# Side-chain variants of a minibinder against an ECF sigma-70 factor

The site on this RNA polymerase sigma-70 factor (ECF subfamily) poses a problem of mixed chemistry. Its helices and loops carry aromatic and aliphatic side chains among acidic and basic ones, so a partner must cover nonpolar surface without burying unpaired charges.

Target sequence: MDDREAVFNHLIDEHLPMLRSVAYRITGNAADTDEAIQLALLSAWKKFDTFRGNAKMSSWVYRITVNASYDILRARERESRKLAAYATTPAVPENDSSDVERLEAAIAELPELYREAIVLGVLSDLDGRTAAERLGCSPNTLYQRIHKAKQLLRQTYREVQYE

Starting minibinder, 91 residues: PSLPLKMLAAAKKYEESGSEEDLDELHDLMVEFMEKNEDYAERMKGMSEEDQEQLKEFIKEKIDLMAEEDKEGNGALQMFLLDFAIPFVPQ

This is the structural model for those sequences.
């Protein structure tokens, strides 16, 4: 018991500052960051017995942290729409925030594989080789995923315009 | 926030204001990104000072071109900034 827990805790302590940085950039506040990290670490701990080698677990924790952060954002958006539906005056998005919020919403709707690539490979301060290492893929694979992600984002922008 | 996220926020300000001050802020962030990014910095070391200045001026012109295209709300400037920040593929 203690050896397994000690190995897991050491792995997480090594990566925790970066995991928190990634989650904070997505969620924008400490409370949602802590929730995203807590969910990611719980998921990683539950699956720790099934992983072979620490490299696979660390790559997985980065991926799940990104996706948990966006799950929290989507939950907050759903709750906001739900509260607006009950209000006497509907919430109206402010005009000056539209393009950045549209990009974040588009990223949130990407398949997880492409979302991970754009967030860690483009929107972080990681260089491309480090980002690929954190995602458990080659730099060429990361590059291909980033370009696919960009293609999907461009399509989403056009769809918003024509609706 | 990371430099790419700061660039996206500065782009929003420039698109809203059209001011030279906001353009210069976005441009300064992109220059900072090039200086701190290992791939851009290595490539710029092989360039003369004059060529480096021409590259910086070209980026400023590109910002204006993409901002004009983006007036239809198609995200052209945001997509350019994502392309600018995409890691180089090593050979």
């Amino acid at each position: 018991m203690d050896d397994r827990e000690a190995v897991f805790n050491h792995l997480i302590d090594e990566h925790l500052p970066m995991l928190r940085s990634v989650a904070y950039r997505i969620t924008g506040n400490a409370a949602d960051t802590d929730e995203a990290i807590q969910l990611a670490l719980l998921s990683a701990w539950k699956k720790f017995d099934t992983f072979r080698g620490n490299a696979k677990m660390s790559s997985w924790v980065y991926r799940i942290t990104v996706n948990a952060s966006y799950d929290i954002l989507r939950a907050r958006e759903r709750e906001s729409r739900k509260l607006a539906a009950y209000a006497t005056t509907p919430a109206v998005p402010e005009n000056d925030s539209s393009d950045v919020e549209r990009l974040e919403a588009a990223i949130a709707e990407l398949p997880e594989l492409y979302r991970e690539a754009i967030v860690l490979g483009v929107l972080s301060d990681l260089d491309g080789r480090t980002a690929a290492e954190r995602l458990g893929c080659s730099p060429n694979t990361l590059y291909q995923r980033i370009h696919k992600a960009k293609q999907l984002l461009r399509q989403t922008y056009r769809e918003v315009q024509y609706e | 926030p990371s430099l790419p996220l700061k660039m996206l926020a500065a782009a929003k300000k420039y698109e809203e204001s059209g001011s030279e001050e906001d353009l210069d802020e976005l441009h300064d962030l992109m220059v900072e990104f090039m200086e701190k990014n290992e791939d851009y910095a290595e490539r710029m070391k092989g360039m003369s000072e004059e060529d480096q200045e021409q590259l910086k001026e070209f980026i400023k012109e590109k910002i204006d071109l993409m901002a004009e295209e983006d007036k239809e709300g198609n995200g052209a400037l945001q997509m350019f900034l994502l392309d600018f920040a995409i890691p180089f593929v090593p050979q």

All structures and effects described here are computed predictions rather than measurements. Each round mutates the current lead, the best binder design so far.

## Round 1: D70A

When D70A is applied, predicted binding stays about the same. The starting design cannot be placed reliably on the target, so its contacts are unknown. In the variant, A70 in helix 4 only grazes target D99. The mutation is not kept.

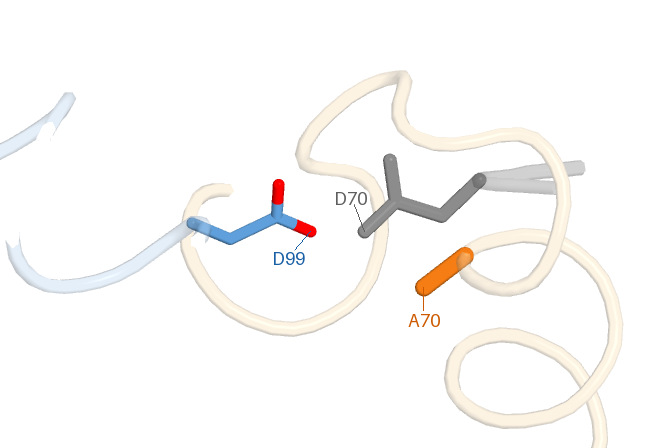
D70A near target D99, with the old side chain gray, the new one orange and target residues blue. These views use one predicted model apiece and draw its polar contacts as dashes; the discussion ignores those that don't recur across predictions.

## Round 2: M79D

Variant M79D is predicted to be a poorer binder and is dropped. It replaces a flexible, nonpolar side chain in helix 5 with a short acid. Neither design docks reliably, so contacts cannot explain the loss.

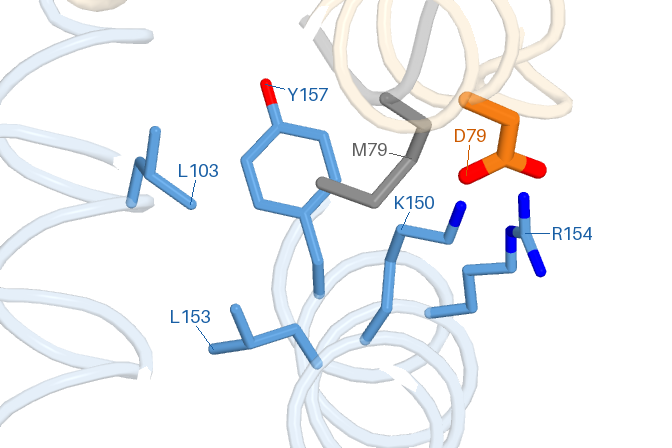
M79D with target L103, K150, L153, R154 and Y157.

## Round 3: L5F+E15V+E72P

Modelling of L5F+E15V+E72P indicates impaired binding, and the set is discarded. Helix 1 gains an aromatic ring and loses an acid, while helix 4 trades an acid for proline. Placement remains uncertain. Valine and proline may destabilize the helices, but no mutation is tested alone.

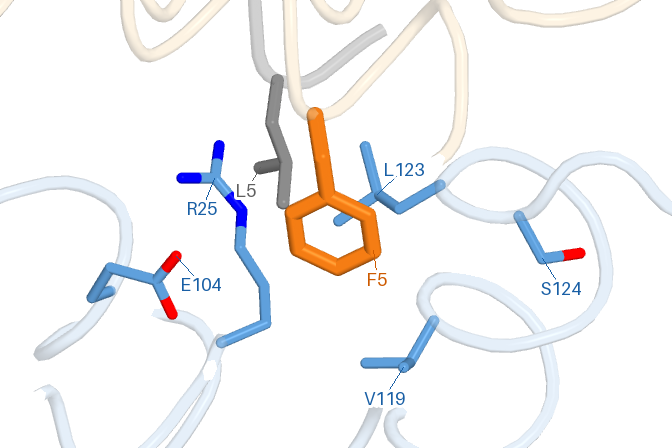
L5F with target R25, E104, V119, L123 and S124.

## Round 4: P87F

With P87F, binding is expected to weaken, so proline stays. Phenylalanine adds bulk and backbone freedom to the binder's C-terminal loop, but without a dependable pose the cause is unresolved.

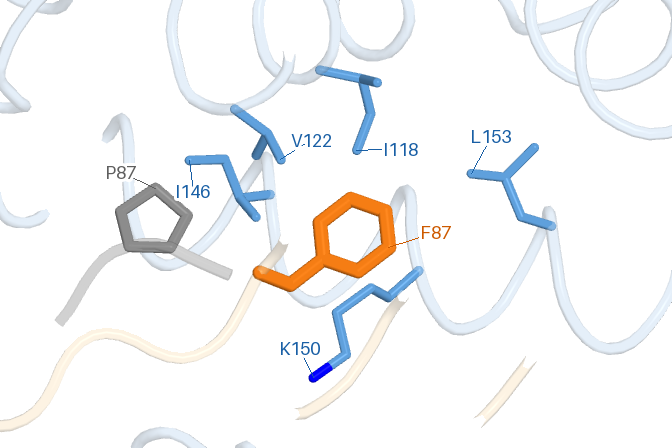
P87F with target I118, V122, I146, K150 and L153, the old binder overlaid on the new pose.

## Round 5: S2K

Variant S2K behaves in prediction as a compromised binder and is set aside. A small hydroxyl side chain in the N-terminal loop becomes long and cationic. Neither version yields trustworthy contacts.

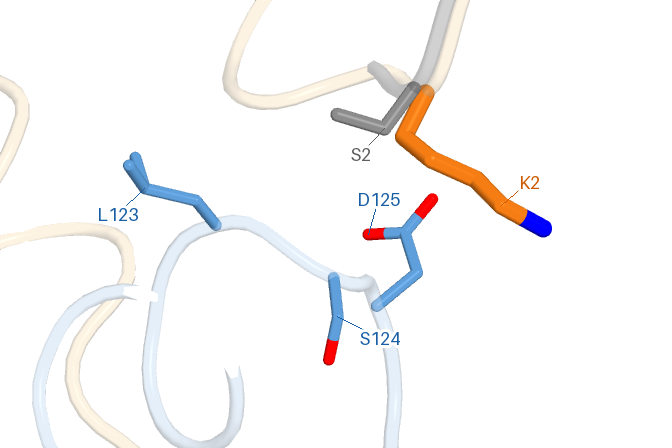
S2K with target L123, S124 and D125, the old binder overlaid on the new pose.

## Round 6: P1Q+P4L+M79N

The computed result for P1Q+P4L+M79N is weaker binding. The binder loses prolines at its N terminus and in helix 1, and gains a polar amide in helix 5. Docking is again uncertain, and the effects cannot be separated. The starting design remains the current lead.

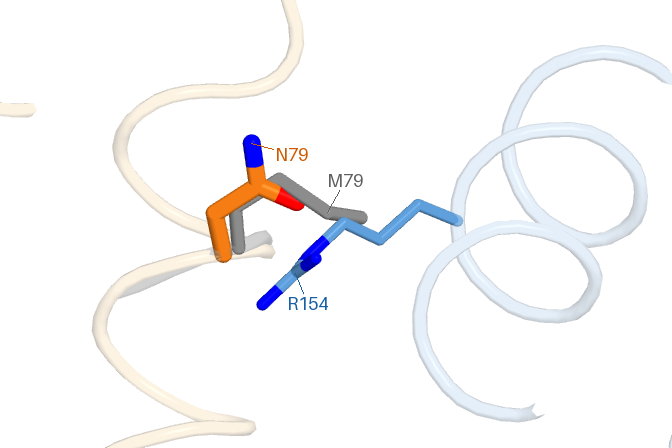
M79N near target R154, the old binder overlaid on the new pose.

## Round 7: L65E

When L65E is applied, predicted binding strengthens greatly, and the variant becomes the current lead. The previously unplaced binder now has a defined pose, with E65 in helix 4 just reaching target R74. An acid plausibly suits this arginine better than leucine does, although so light a contact does not fully explain the gain.

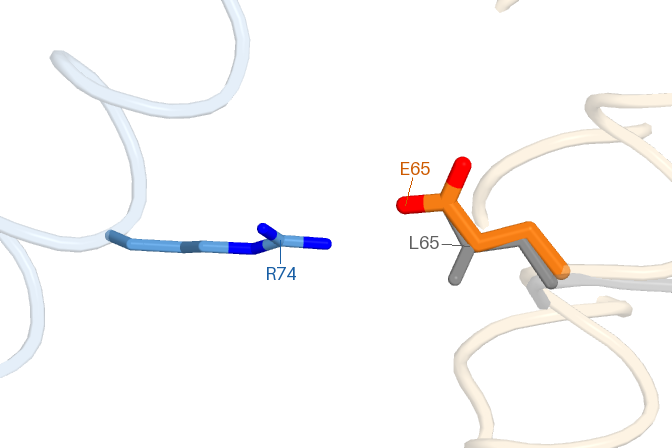
L65E near target R74, the old binder overlaid on the new pose.

## Round 8: Q54D

Variant Q54D is modelled as an improved binder and is carried forward. In helix 4, Q54 only brushed target S59. D54 rests against target K56 and S59, hydrogen bonds to S59, and engages R63 through a salt bridge and a backbone hydrogen bond. A short carboxylate appears well matched to this basic, polar patch.

Elsewhere, binder Q78 and M79 gain packing against target L103 and L153, respectively. Binder E15 loses hydrogen bonds to target S98 and V100, while binder E16 no longer lies near the like-charged target E101.

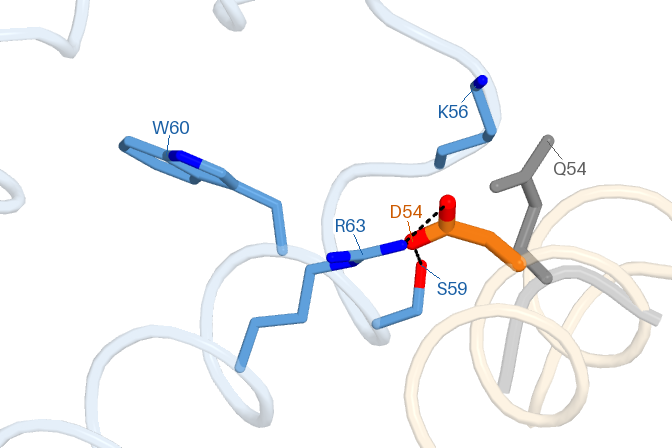
Q54D with target K56, S59, W60 and R63.

## Round 9: D54N+G73D+M79W

Modelling of D54N+G73D+M79W gives impaired binding, and the current lead stands. Neutral N54 loses the salt bridge and hydrogen bonds of D54. Loop residue G73 scarcely met target R102 and Y157, whereas D73 pairs with R102 but approaches the acidic target D99. W79 extends the packing of M79 from target L153 and R154 to L103 and Y157.

Binder E50 gains a salt bridge to target K56, but binder D51 and L8 lose contacts with target S58 and L103, respectively. Removing the charge at position 54 may outweigh the gains, though this round does not isolate it.

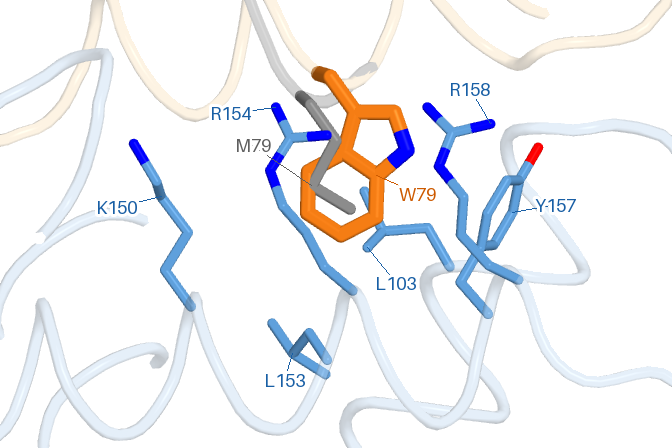
M79W with target L103, K150, L153, R154, Y157 and R158.

## Round 10: L55I+I86T+V89P

With L55I+I86T+V89P, binding is expected to strengthen, and all three mutations enter the current lead. In helix 4, I55 keeps the leucine's contact with target Y62 and adds S59. In the C-terminal loop, T86 stays against target R25 and trades packing on V122, Y143 and I146 for a hydrogen bond to K150.

P89 retains the valine's contact with target Y143 and adds S21 and Y24, while binder P90 settles against target N140 and Y143. A stiffer loop may help, but credit belongs to the set.

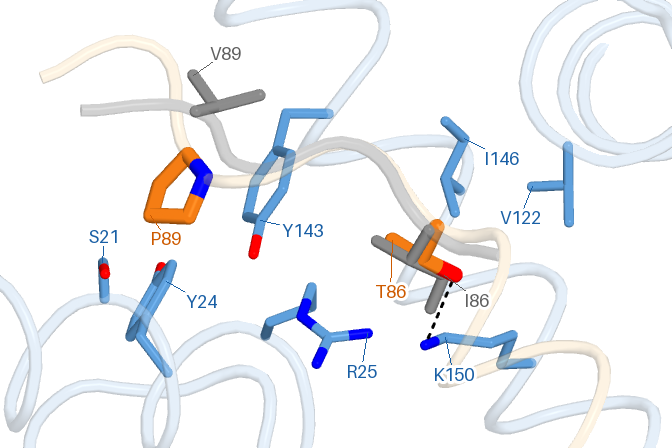
I86T+V89P with target S21, Y24, R25, V122, Y143, I146 and K150.

## Round 11: Q78I

Variant Q78I is predicted to be roughly equivalent to the current lead and is not adopted. Both side chains lie against target D99, V100 and L103 from helix 5. Added hydrophobicity brings no evident benefit at this partly acidic patch.

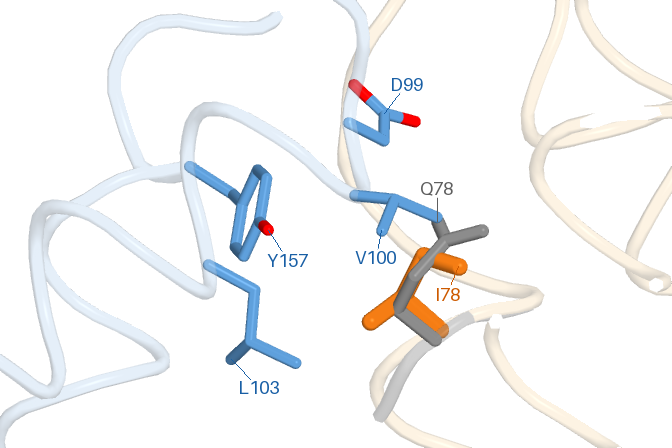
Q78I with target D99, V100, L103 and Y157.

## Round 12: D70S

The computed result for D70S is essentially unaltered binding, so D70 stays. Serine removes a close approach of like charges with target D99 but also gives up most of the packing there. Binder D54 gains a salt bridge to target K56, while binder S48 loses its hydrogen bond to the target A55 backbone. These changes may cancel.

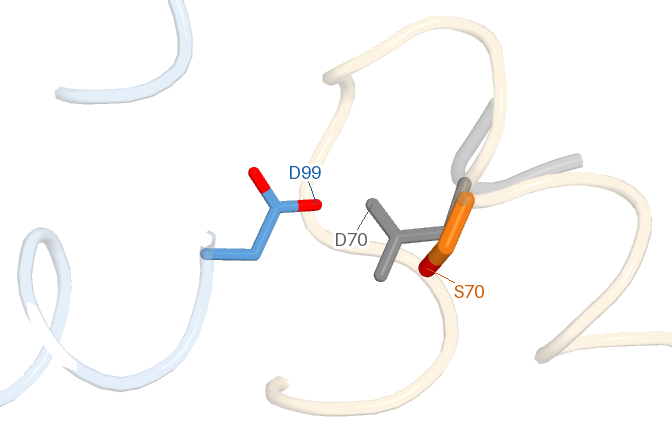
D70S near target D99.

## Round 13: R43M

When R43M is applied, predicted binding holds about level, and arginine is retained. This helix 3 position exchanges a hydrogen bond to target S21 for packing against target M18 and Y62, apparently an even trade of polar for nonpolar contact.

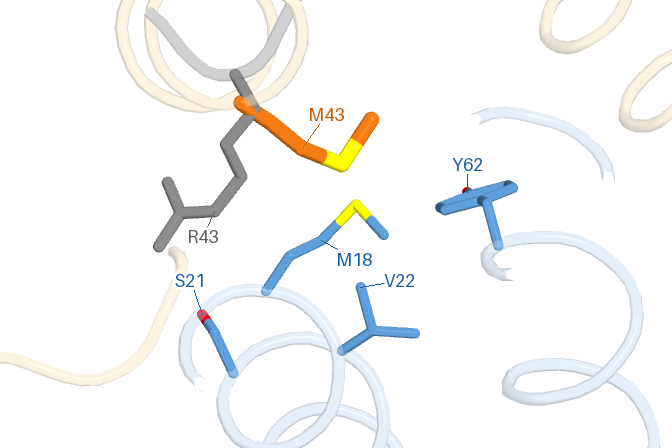
R43M with target M18, S21, V22 and Y62.

## Round 14: G73T

Variant G73T is modelled as comparable to the current lead and is not kept. The loop glycine makes a backbone hydrogen bond to target R102, whereas threonine leans on target R158. Neither arrangement seems preferred.

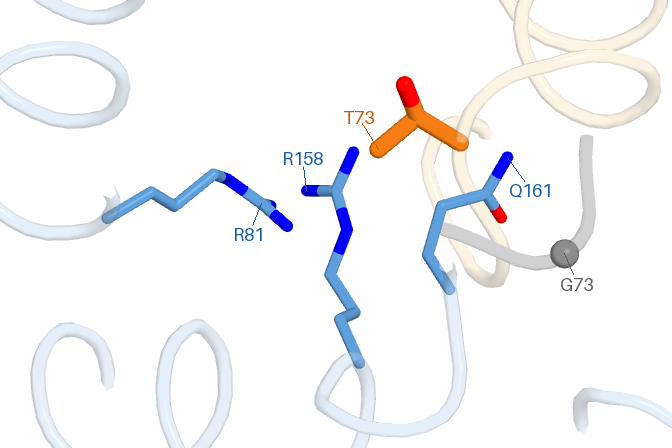
G73T with target R81, R158 and Q161, the old binder overlaid on the new pose.

## Round 15: F58D

Modelling of F58D indicates impaired binding, so phenylalanine stays. From helix 4, its ring covers target Y62, R63, V66 and N67. Aspartate offers only a salt bridge to R63, and binder S48 and D51 lose hydrogen bonds to the target backbone. An ion pair probably cannot replace this broad packing.

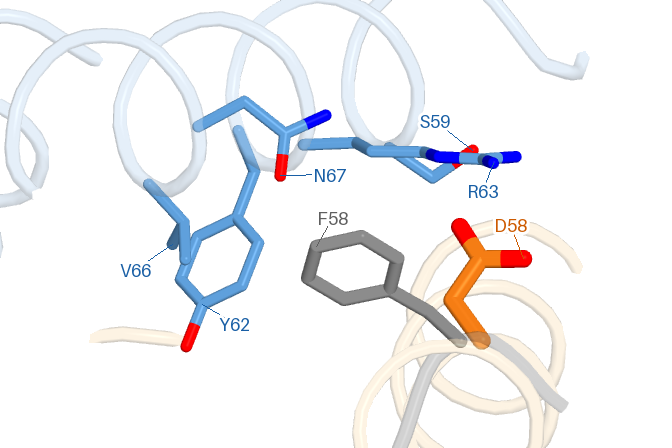
F58D with target S59, Y62, R63, V66 and N67.

## Round 16: Q78R

With Q78R, binding is expected to remain much the same, and the current lead is unchanged. Like glutamine, arginine lies against target D99, V100 and L103, forming no salt bridge despite the nearby acid. Binder K12 loses its ion pair with target E101.

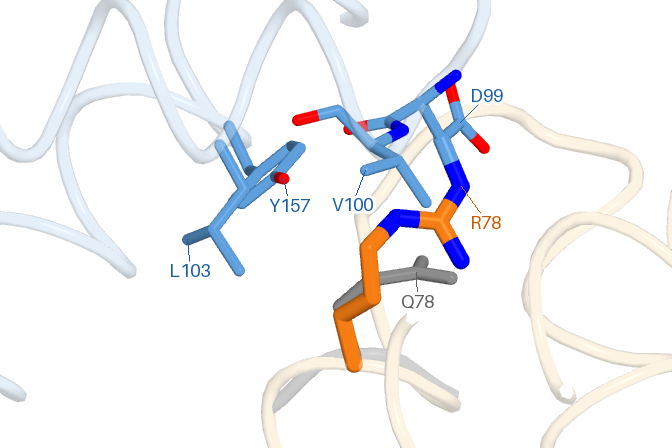
Q78R with target D99, V100, L103 and Y157.

## Q54D+L55I+L65E+I86T+V89P

The best design overall is the lead from round 10, which has a confidently modelled interface and far better predicted binding than the start.

Final sequence: PSLPLKMLAAAKKYEESGSEEDLDELHDLMVEFMEKNEDYAERMKGMSEEDQEDIKEFIKEKIDEMAEEDKEGNGALQMFLLDFATPFPPQ

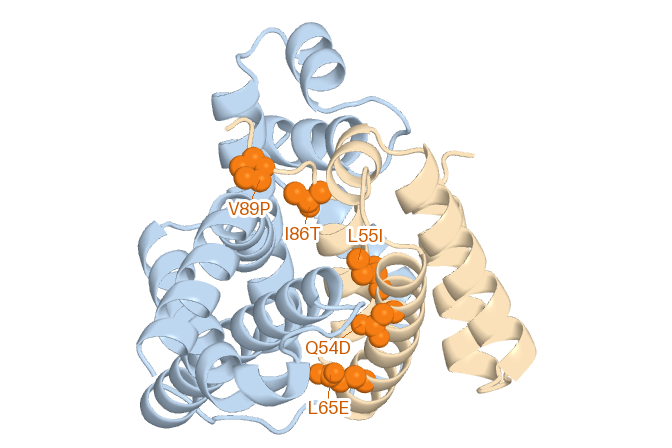
The final complex, with the target pale blue, the binder pale orange and side chains that differ from the start as orange spheres.

The predictions favor a binder helix 4 that places acids on either side of a nonpolar center. Binder D54 and E61 pair with target R63, binder E65 and E69 pair with target R74, and binder D51 hydrogen bonds to target S58 and S59. Binder I55 and F58 cover target Y62. Charge must be well placed, since an acid helps at binder positions 54 and 65 but hurts at 58.

In helix 5, the favored design sets nonpolar M79 against target L153 and Y157, and pairs binder D83 with target K150 and R154. Its proline-rich tail spans target S21, Y24, R25 and Y143, with binder T86 supplying a hydrogen bond. Binder positions 43, 70, 73 and 78 tolerate the substitutions tried without clear gain.

The predictions argue against losing the ring at binder position 58 and, less directly, the charge at 54. They also disfavor S2K, P87F and M79D, although these were assessed before the binder had a reliable pose. Every variant that replaces M79 ranks lower, but only aspartate was tested alone.